Client: The target is the monooxygenase YcnE from Pseudomonadota, with this sequence: MATHMKTTALLKARPGKEGELIALLRSLASNSRSEPGNLRWDLWQDQHDETTFIIDELYSDIDSVQAHRATPHFRNYTSRINELATRTAVTSRPLDVVS

The starting binder is a nanobody: QVQLQESGGGLVQPGGSLRLSCAASGYLFSNYAMNWVRQAPGEGREWVSGIGGNGRNIYYADSVKGRFTIARDNVKNTLYLLMDSLKSDDTAVYYCARLVYDERTNSRNDYWGQGTQVTVSS

This is the structural model for those sequences.
């Protein structure tokens, strides 16, 4: 059975870039959810700091993650993201996950 | 070292077909997604299609859906692009590419072949 892979990203918008960041993230969301291997792509905003966002992604396997990272929408996103936000992302395998 | 070598390009009439091949070496081919990217004269590079390492997760640009088929042979370490119903708009240099993004360093680790010319003209 293939191992699901999770990506968690934390983003902090640079001053004055919140609108552009949200627009980019919404476009990424729509395109990422269309990928055959994407199981979840959810955008969350910090309840106290409107400039801080979490992306919660789930993929059916490591091949799905690799395919995602080669897509035009992902490549457009990473080409623009550093001017809009700081980004830290981790891709993880299950360690102790309720299925 | 990662090496990608395309072949199969040529001159073809509109409506014709071609099969491109890309021989890969220097890495564990089946562990990586592979892609075709094309560049028409005077234009930027346009992503065409991608395929996951195990042959699952196949993606196409809208401009080629229904006409092009990507495939891979993990025994022969070869990537293919079957192009049917070719149009003049498909004229370009076609590149085989291993497009990798490292989330830890937020950087690209891409490898490209030299390209093969496809020309569609009447």
């Amino acid at each position: 059975m293939a191992t699901h892979m999770k990506t968690t990203a934390l983003l902090k918008a640079r001053p004055g870039k919140e609108g552009e960041l949200i627009a980019l993230l919404r476009s990424l969301a729509s395109n990422s959810r269309s990928e055959p291997g994407n199981l979840r792509w959810d955008l969350w905003q910090d309840q106290h700091d409107e400039t801080t966002f979490i992306i919660d992604e789930l993929y059916s396997d490591i091949d799905s993650v690799q395919a995602h990272r080669a897509t035009p929408h992902f490549r457009n996103y990473t080409s623009r993201i550093n001017e809009l936000a700081t980004r830290t992302a981790v891709t993880s395998r299950p360690l102790d996950v309720v299925s | 070292q990662v090496q990608l070598q395309e072949s199969g390009g040529g001159l073809v009439q509109p409506g014709g077909s071609l099969r491109l091949s890309c021989a890969a070496s220097g890495y564990l081919f089946s562990n990586y997604a592979m892609n075709w990217v094309r560049q028409a004269p005077g234009e930027g590079r346009e992503w065409v299609s991608g395929i996951g390492g195990n042959g699952r997760n196949i993606y196409y640009a809208d401009s080629v859906k229904g006409r092009f088929t990507i495939a891979r042979d993990n025994v022969k370490n070869t990537l293919y692009l079957l192009m049917d119903s070719l149009k003049s708009d498909d004229t370009a240099v076609y590149y085989c590419a291993r497009l990798v993004y490292d989330e830890r360093t937020n950087s690209r680790n891409d490898y490209w072949g030299q390209g093969t010319q496809v020309t569609v003209s009447s």

How does it sit on the target?

Consultant: All structures and binding outcomes here are computed predictions, not laboratory measurements. Numbering runs sequentially along each chain, without an antibody scheme.

The nanobody sits mainly on a helical stretch of the target. In its CDR1, Asn31 and Ala33 meet target Gln66, while framework Trp47 rests against target Pro72. CDR2 reaches the target's Asp61, Asp63 and the loop around Pro36. CDR3 lies across target Ala70, Phe74 and Thr78 and meets Arg69, Arg75 and Arg87.

Client: The first trial changes binder Asp110 to Glu. Does the variant lose affinity?

Consultant: Yes, predicted affinity falls sharply. Asp110 in CDR3 forms a salt bridge with target Arg75, and the variant has no reliable placement on the target. Glutamate keeps the charge but adds a carbon, which suggests that reach matters for this bridge.

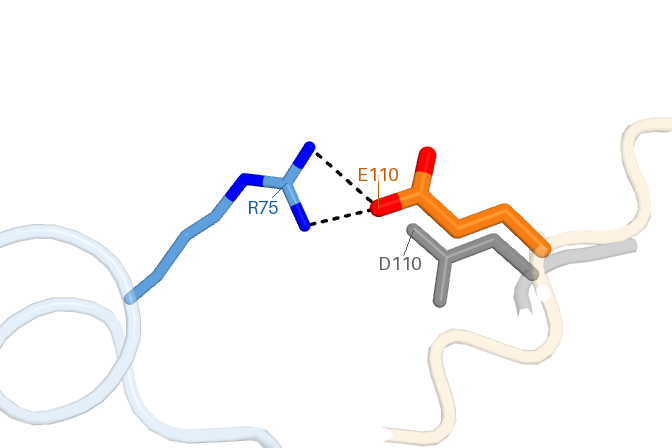
Binder Asp110 to Glu beside target Arg75, with the old side chain gray, the new one orange and target residues blue. Dashes in these pictures mark polar contacts in a single prediction; a bond that most other predictions lack is treated as absent in the text.

Client: After binder Tyr101 to Trp, does the nanobody attach better?

Consultant: No, it is predicted to attach about as before. Either ring at this CDR3 position lies against target Arg69, Phe74 and Thr78. The patch seems to accept a larger aromatic without rewarding it, and the starting design remains the current lead.

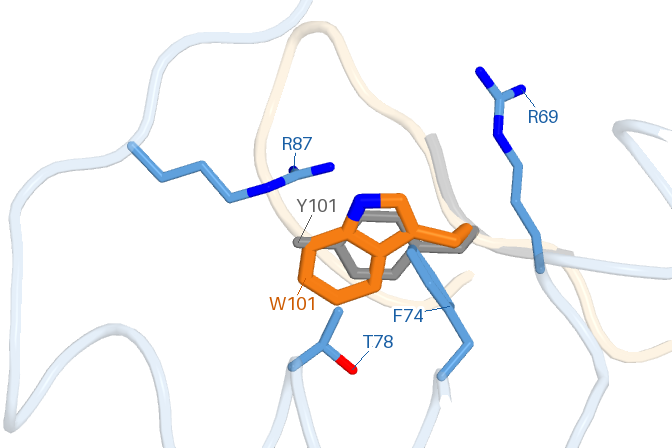
Binder Tyr101 to Trp with target Arg69, Phe74, Thr78 and Arg87.

Client: How do you rate binder Arg108 to Lys plus Asp110 to Ile for affinity: positive, negative or null?

Consultant: Strongly negative, by prediction. Both original CDR3 residues hold target Arg75: Arg108 lies against it and hydrogen bonds to its backbone, while Asp110 pairs with its charge. The variant's position is uncertain. Removing the acid may leave neighboring positive charges uncompensated, though the two substitutions cannot be judged separately.

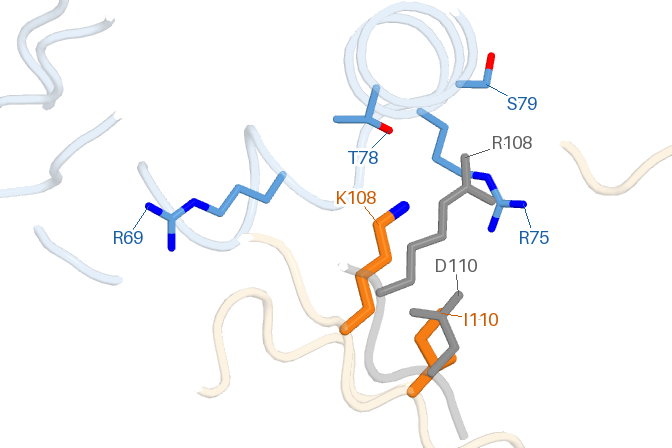
Binder Arg108 to Lys and Asp110 to Ile with target Arg69, Arg75, Thr78 and Ser79.

Client: Does changing binder Glu103 to Val cost affinity?

Consultant: Yes, a large loss is predicted. Glu103 in CDR3 forms salt bridges with target Arg69 and Arg87. Valine is short and nonpolar, so it can replace neither, which plausibly explains why no convincing complex emerges.

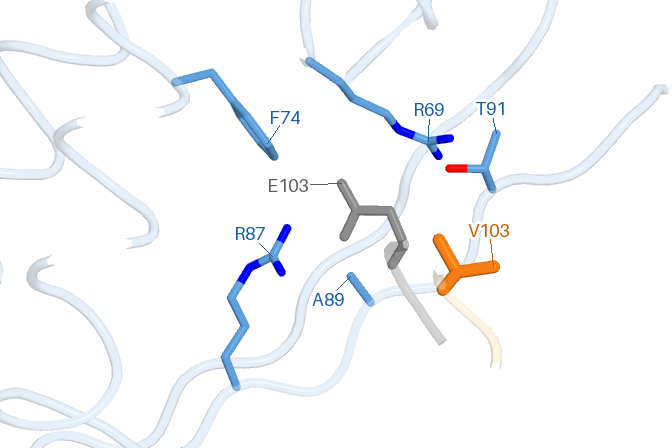
Binder Glu103 to Val, overlaid on the earlier pose, with target Arg69, Phe74 and Arg87.

Client: Does the binder attach better with its Tyr59 changed to Thr?

Consultant: No, modelled binding is about the same, and the substitution is not kept. Tyr59 in CDR2 hydrogen bonds to target Glu35 and lies against it, Pro36, Ala67 and Thr71. Threonine retains only the Pro36 contact, and binder Arg56 loses its salt bridge to target Asp61. Those lost contacts appear dispensable.

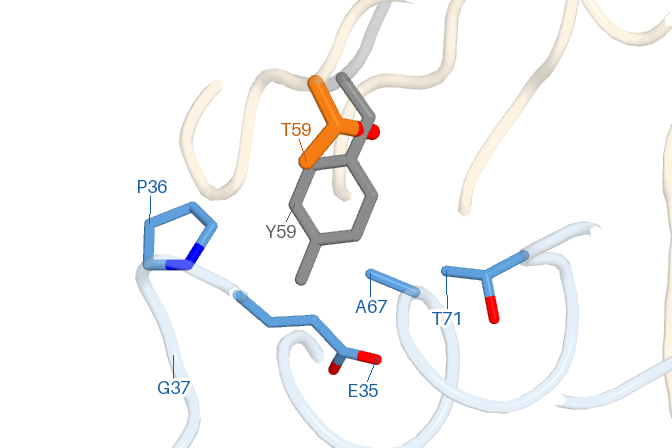
Binder Tyr59 to Thr with target Glu35, Pro36, Ala67 and Thr71.

Client: Is binder Gly53 to Glu positive, negative or null for affinity?

Consultant: Negative, with a large predicted drop. Gly53 in CDR2 only grazes target Asp63, and the variant cannot be placed with confidence. Glutamate adds bulk and negative charge beside that acid, so crowding, repulsion or lost backbone flexibility could be responsible.

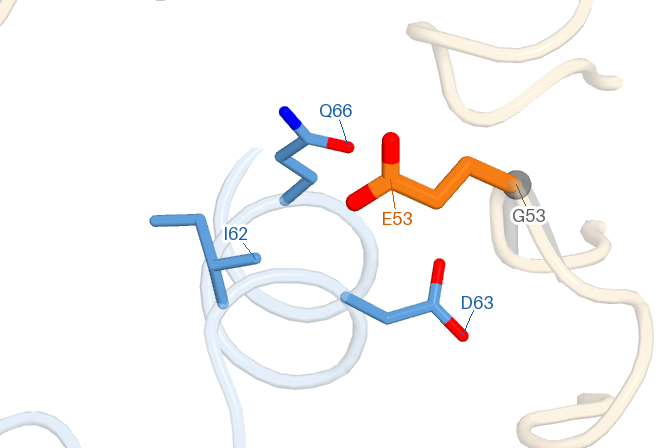
Binder Gly53 to Glu with target Ile62, Asp63 and Gln66.

Client: Is affinity lost with binder Asn54 to Lys and Tyr101 to Asp?

Consultant: Yes, expected affinity is far lower. Asn54 in CDR2 hydrogen bonds to target Asp63, and binder Tyr101 covers target Arg69, Phe74 and Thr78. Each new charge looks complementary to a target neighbor, yet no dependable pose results. Losing the ring or the hydrogen bonds may outweigh any attraction.

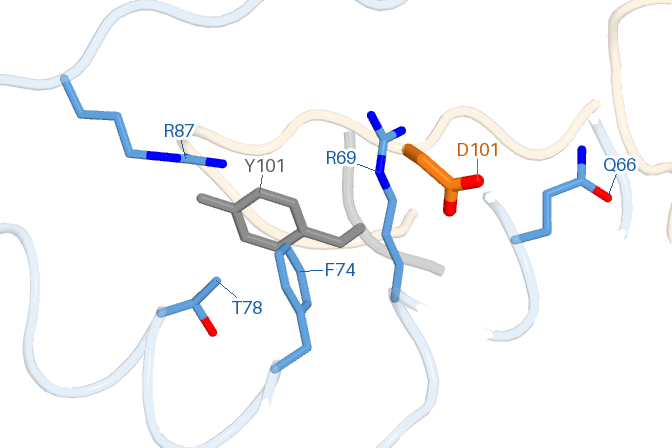
Binder Tyr101 to Asp with target Arg69, Phe74, Thr78 and Arg87.

Client: Do binder Asn54 to Phe and Leu99 to Val improve attachment?

Consultant: No, predicted attachment is much poorer, with no clear binding arrangement. Phenylalanine cannot reproduce the asparagine's side-chain hydrogen bond to target Asp63. Valine shortens the CDR3 leucine that rests on target Ala70 and Arg75. Excess bulk at the first site or reduced reach at the second might be the cause.

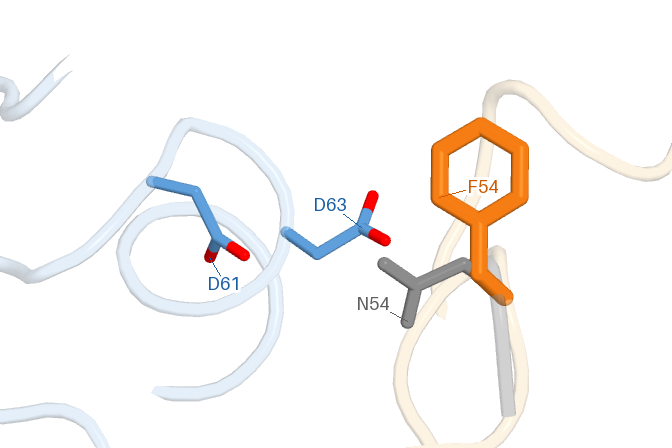
Binder Asn54 to Phe, overlaid on the earlier pose, with target Asp61 and Asp63.

Client: Rate binder Val100 to Thr together with Asn106 to Glu for affinity.

Consultant: Positive, by prediction, and this becomes the current lead. Both positions are at the edge of CDR3's contact. Residue 100 brushes target Arg75 before and after, while residue 106 skims target Arg87 and now Asn82 too. Binder Glu103 also stops packing against target Arg69. An acid near Arg87 may help, but the contacts do not really explain the gain or assign it to either substitution.

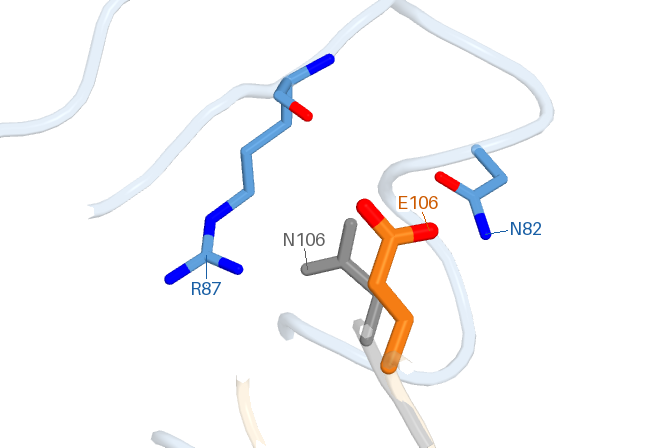
Binder Asn106 to Glu with target Asn82 and Arg87.

Client: Does that design lose affinity with binder Leu99 to Ile and Thr100 to Ala?

Consultant: Yes, the computed loss is large and the pose becomes unreliable. Leu99 contacts target Ala70 and Arg75, whereas binder Thr100 hardly reaches Arg75. Isoleucine branches closer to the backbone than leucine and may fit poorly, though alanine could also alter the loop.

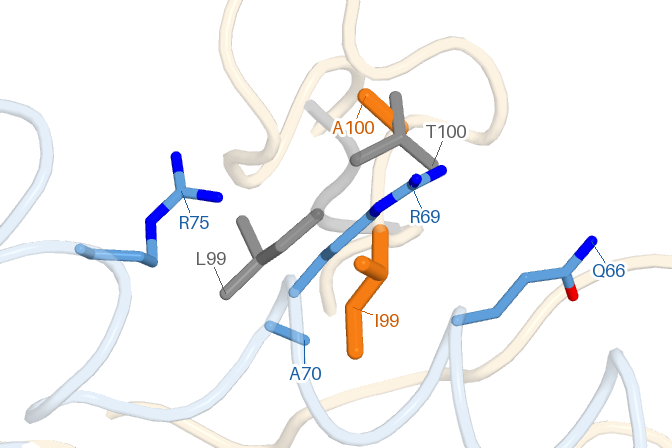
Binder Leu99 to Ile and Thr100 to Ala, overlaid on the earlier pose, with target Ala70 and Arg75.

Client: After binder Tyr59 to His and Arg108 to Gln, is attachment better?

Consultant: No, it is predicted to be far weaker, without a trustworthy pose. The tyrosine lies against target Glu35, Pro36, Ala67 and Thr71, and the arginine hydrogen bonds to the backbone of target Arg75. Since binder position 59 tolerates threonine, the shorter glutamine at 108 is the likelier cause, though this trial does not isolate it.

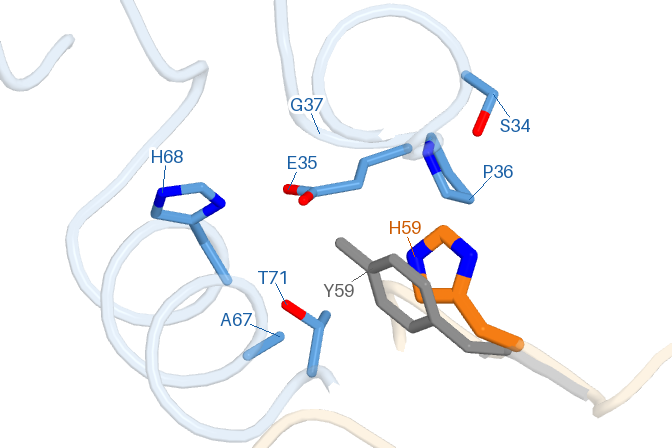
Binder Tyr59 to His, overlaid on the earlier pose, with target Glu35, Pro36, Ala67 and Thr71.

Client: How does binder Leu99 to Phe rate for affinity?

Consultant: Strongly positive in the prediction, making it the current lead. Phenylalanine meets the same target residues as leucine, Ala70 and Arg75. Its broad ring probably covers the alanine methyl and the arginine side chain more fully. Elsewhere, binder Asn57 shifts its packing from target Ser64 to Ala67, and binder Asn31 loses its backbone hydrogen bond to target Gln66.

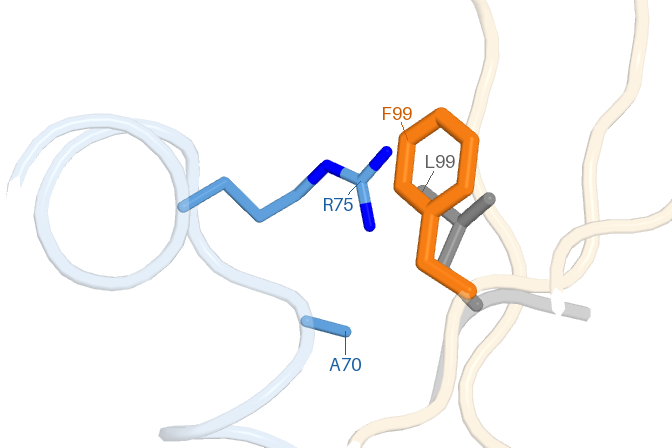
Binder Leu99 to Phe with target Ala70 and Arg75.

Client: Do binder Gly53 to Ala and Asp110 to Leu reduce affinity?

Consultant: Yes, modelled affinity drops steeply, and the variant has no well-defined placement. In the current lead, Gly53 makes a backbone hydrogen bond to target Asp63, which an added methyl might disturb. Leucine also removes the charge that pairs with target Arg75. Either change could account for the result.

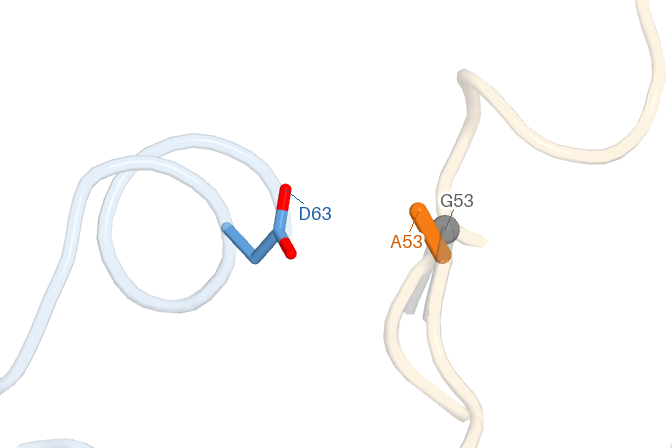
Binder Gly53 to Ala with target Asp63.

Client: With binder Asn57 to Asp and Tyr59 to Ile, does it attach better than before?

Consultant: Yes, it is predicted to attach better, and both CDR2 substitutions join the current lead. Asp57 keeps the hydrogen bond to the backbone of target Gly37 and the contact with Ala67, while trading a hydrogen bond to Asp63 for one to Ser64. Binder Ile59 retains target Thr71 but gives up Glu35 and Pro36.

Binder Ala33 gains contact with target Ala67, binder Gly53 and Asn54 lose backbone hydrogen bonds to target Asp63, and binder Tyr101 leaves target Arg69. A closer fit around target Ser64 and Ala67 may outweigh these losses and the new acid's proximity to target Asp61. The credit belongs to the pair.

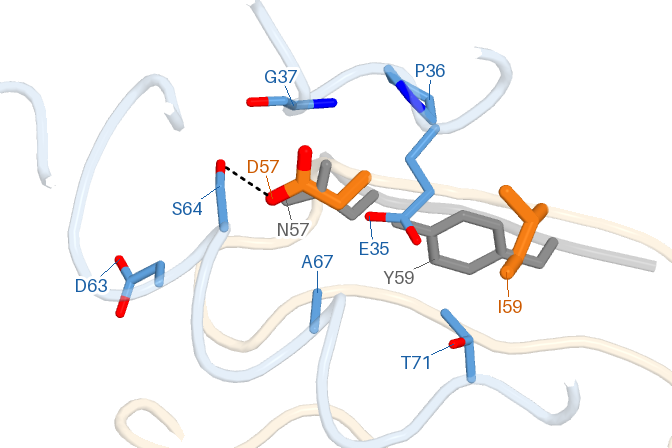
Binder Asn57 to Asp and Tyr59 to Ile with target Pro36, Gly37, Ser64, Ala67 and Thr71.

Client: Are binder Thr100 to Ser and Arg108 to Glu together positive, negative or null?

Consultant: Heavily negative for predicted affinity. Thr100 makes only glancing contact with target Gln66. Binder Arg108 sits beside the like-charged target Arg75, so reversing its charge looks attractive, but no credible complex emerges. The arginine's packing and hydrogen bond may be worth more than the repulsion costs, although serine could contribute to the loss.

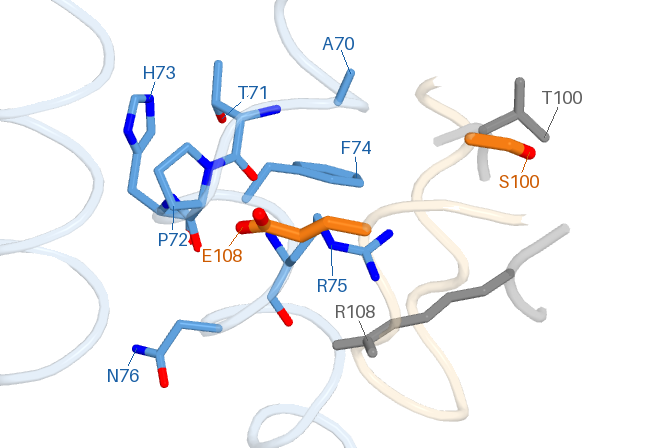
Binder Arg108 to Glu and Thr100 to Ser, overlaid on the earlier pose, with target Pro72, Phe74 and Arg75.

Client: Does the binder's Asn54 to Leu variant lose affinity?

Consultant: No, predicted affinity is preserved, and the current lead stays unchanged. Leucine still rests against target Asp63 but lacks asparagine's hydrogen bond to it. That bond seems to add little here, or similarly sized nonpolar packing makes up for it.

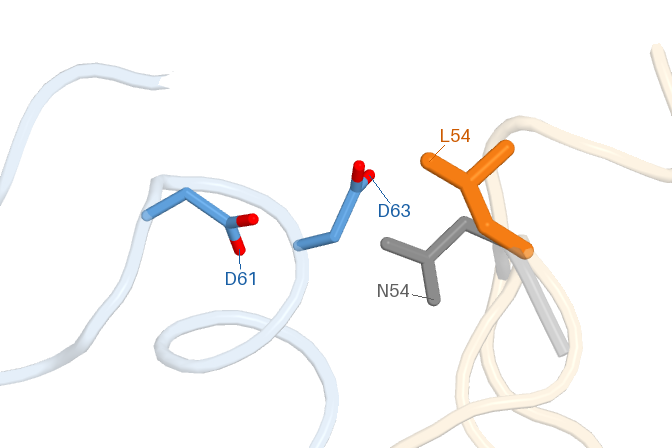
Binder Asn54 to Leu with target Asp61 and Asp63.

Client: Is attachment better after binder Phe99 to Tyr and Arg108 to Lys?

Consultant: No, it is expected to be much worse, and the new contacts are uncertain. Phe99 covers target Ala70 and Arg75 and makes a backbone hydrogen bond to Gln66. Tyrosine's hydroxyl may be hard to accommodate there, while lysine may not reproduce the arginine's hold on target Arg75. The effects are not separable.

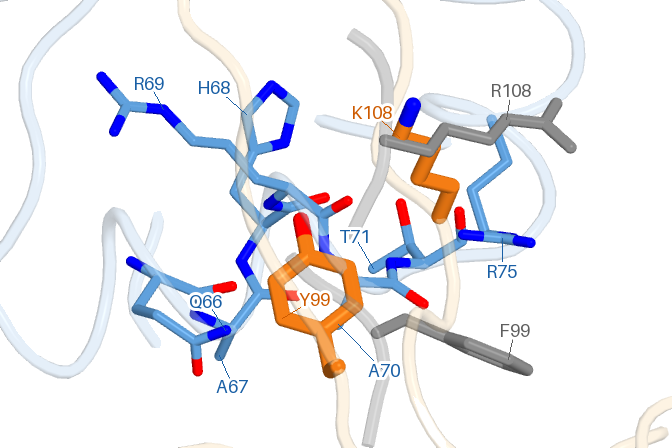
Binder Phe99 to Tyr and Arg108 to Lys, overlaid on the earlier pose, with target Gln66, Ala70 and Arg75.

Client: What is your rating for binder Glu103 to Met?

Consultant: Negative, with a large computed loss of affinity. Glu103 forms a salt bridge with target Arg69, and the variant lacks a reliable pose. Long, flexible methionine fares badly just as short valine does, pointing to charge as the important property.

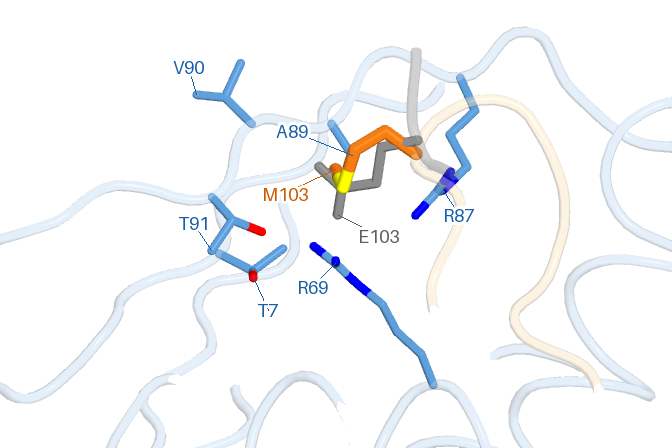
Binder Glu103 to Met, overlaid on the earlier pose, with target Arg69, Arg87 and Ala89.

Client: Does affinity fall with binder Phe99 to Tyr and Tyr101 to Arg?

Consultant: Yes, predicted affinity falls a long way, leaving the placement unresolved. The original rings cover target Ala70 and Arg75, and Phe74 and Thr78, respectively. The added hydroxyl may fit poorly, or arginine may be unwelcome on an already arginine-rich face. Tyrosine at binder position 99 never appears alone, so its share is unknown.

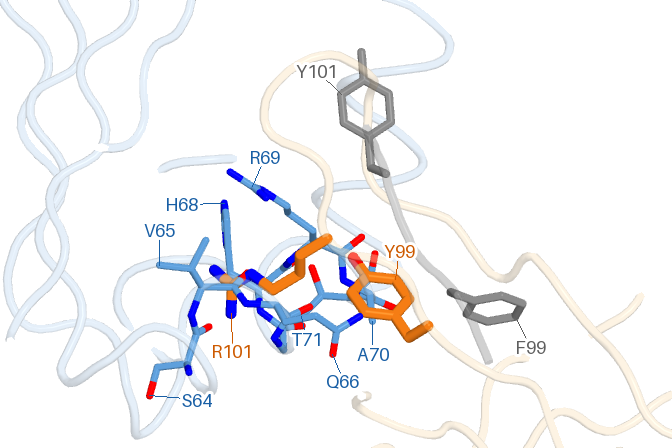
Binder Phe99 to Tyr and Tyr101 to Arg, overlaid on the earlier pose, with target Gln66, Arg69 and Ala70.

Client: Which design comes out best overall?

Consultant: The binder carrying Asn57 to Asp, Tyr59 to Ile, Leu99 to Phe, Val100 to Thr and Asn106 to Glu. It is predicted to bind far better than the start, with a confidently modelled interface.

Its sequence is: QVQLQESGGGLVQPGGSLRLSCAASGYLFSNYAMNWVRQAPGEGREWVSGIGGNGRDIIYADSVKGRFTIARDNVKNTLYLLMDSLKSDDTAVYYCARFTYDERTESRNDYWGQGTQVTVSS

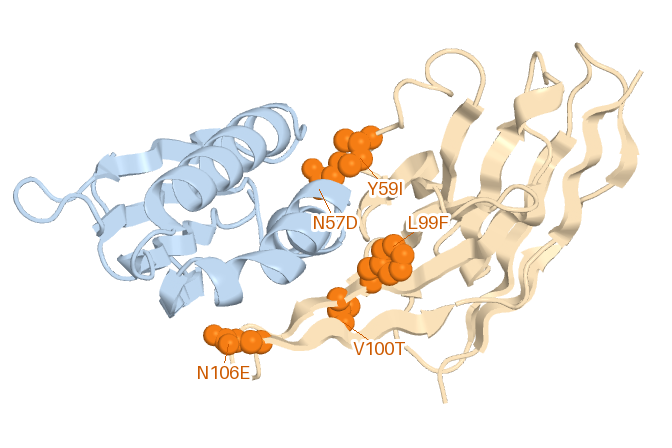
The whole final complex, with the target pale blue, the binder pale orange and side chains that differ from the start as orange spheres.

Client: What does this target want from a binder?

Consultant: The predictions favor a CDR3 that combines rings with well-placed acids. The clearest gain is binder Phe99 over target Ala70 and Arg75. They also favor tyrosine or tryptophan at binder 101 against target Phe74 and Thr78, binder Glu103 paired with target Arg69, and binder Asp110 paired with target Arg75. Binder Arg108 looks worth keeping against that same arginine, although its evidence comes only from paired substitutions.

On the binder's CDR2, they favor Asp57 with Ile59, facing target Gly37, Ser64, Ala67 and Thr71. Binder Thr100 with Glu106 is likewise favored as a pair. Some polar contacts are negotiable, since the binder tolerates leucine at 54 and threonine at 59.

The predictions argue against making binder position 103 nonpolar, lengthening the acid at 110 or putting glutamate at 53. Less certainly, because other substitutions accompany them, they disfavor alanine at 53, valine, isoleucine or tyrosine at 99, a charged residue at 101 and a nonpolar one at 110.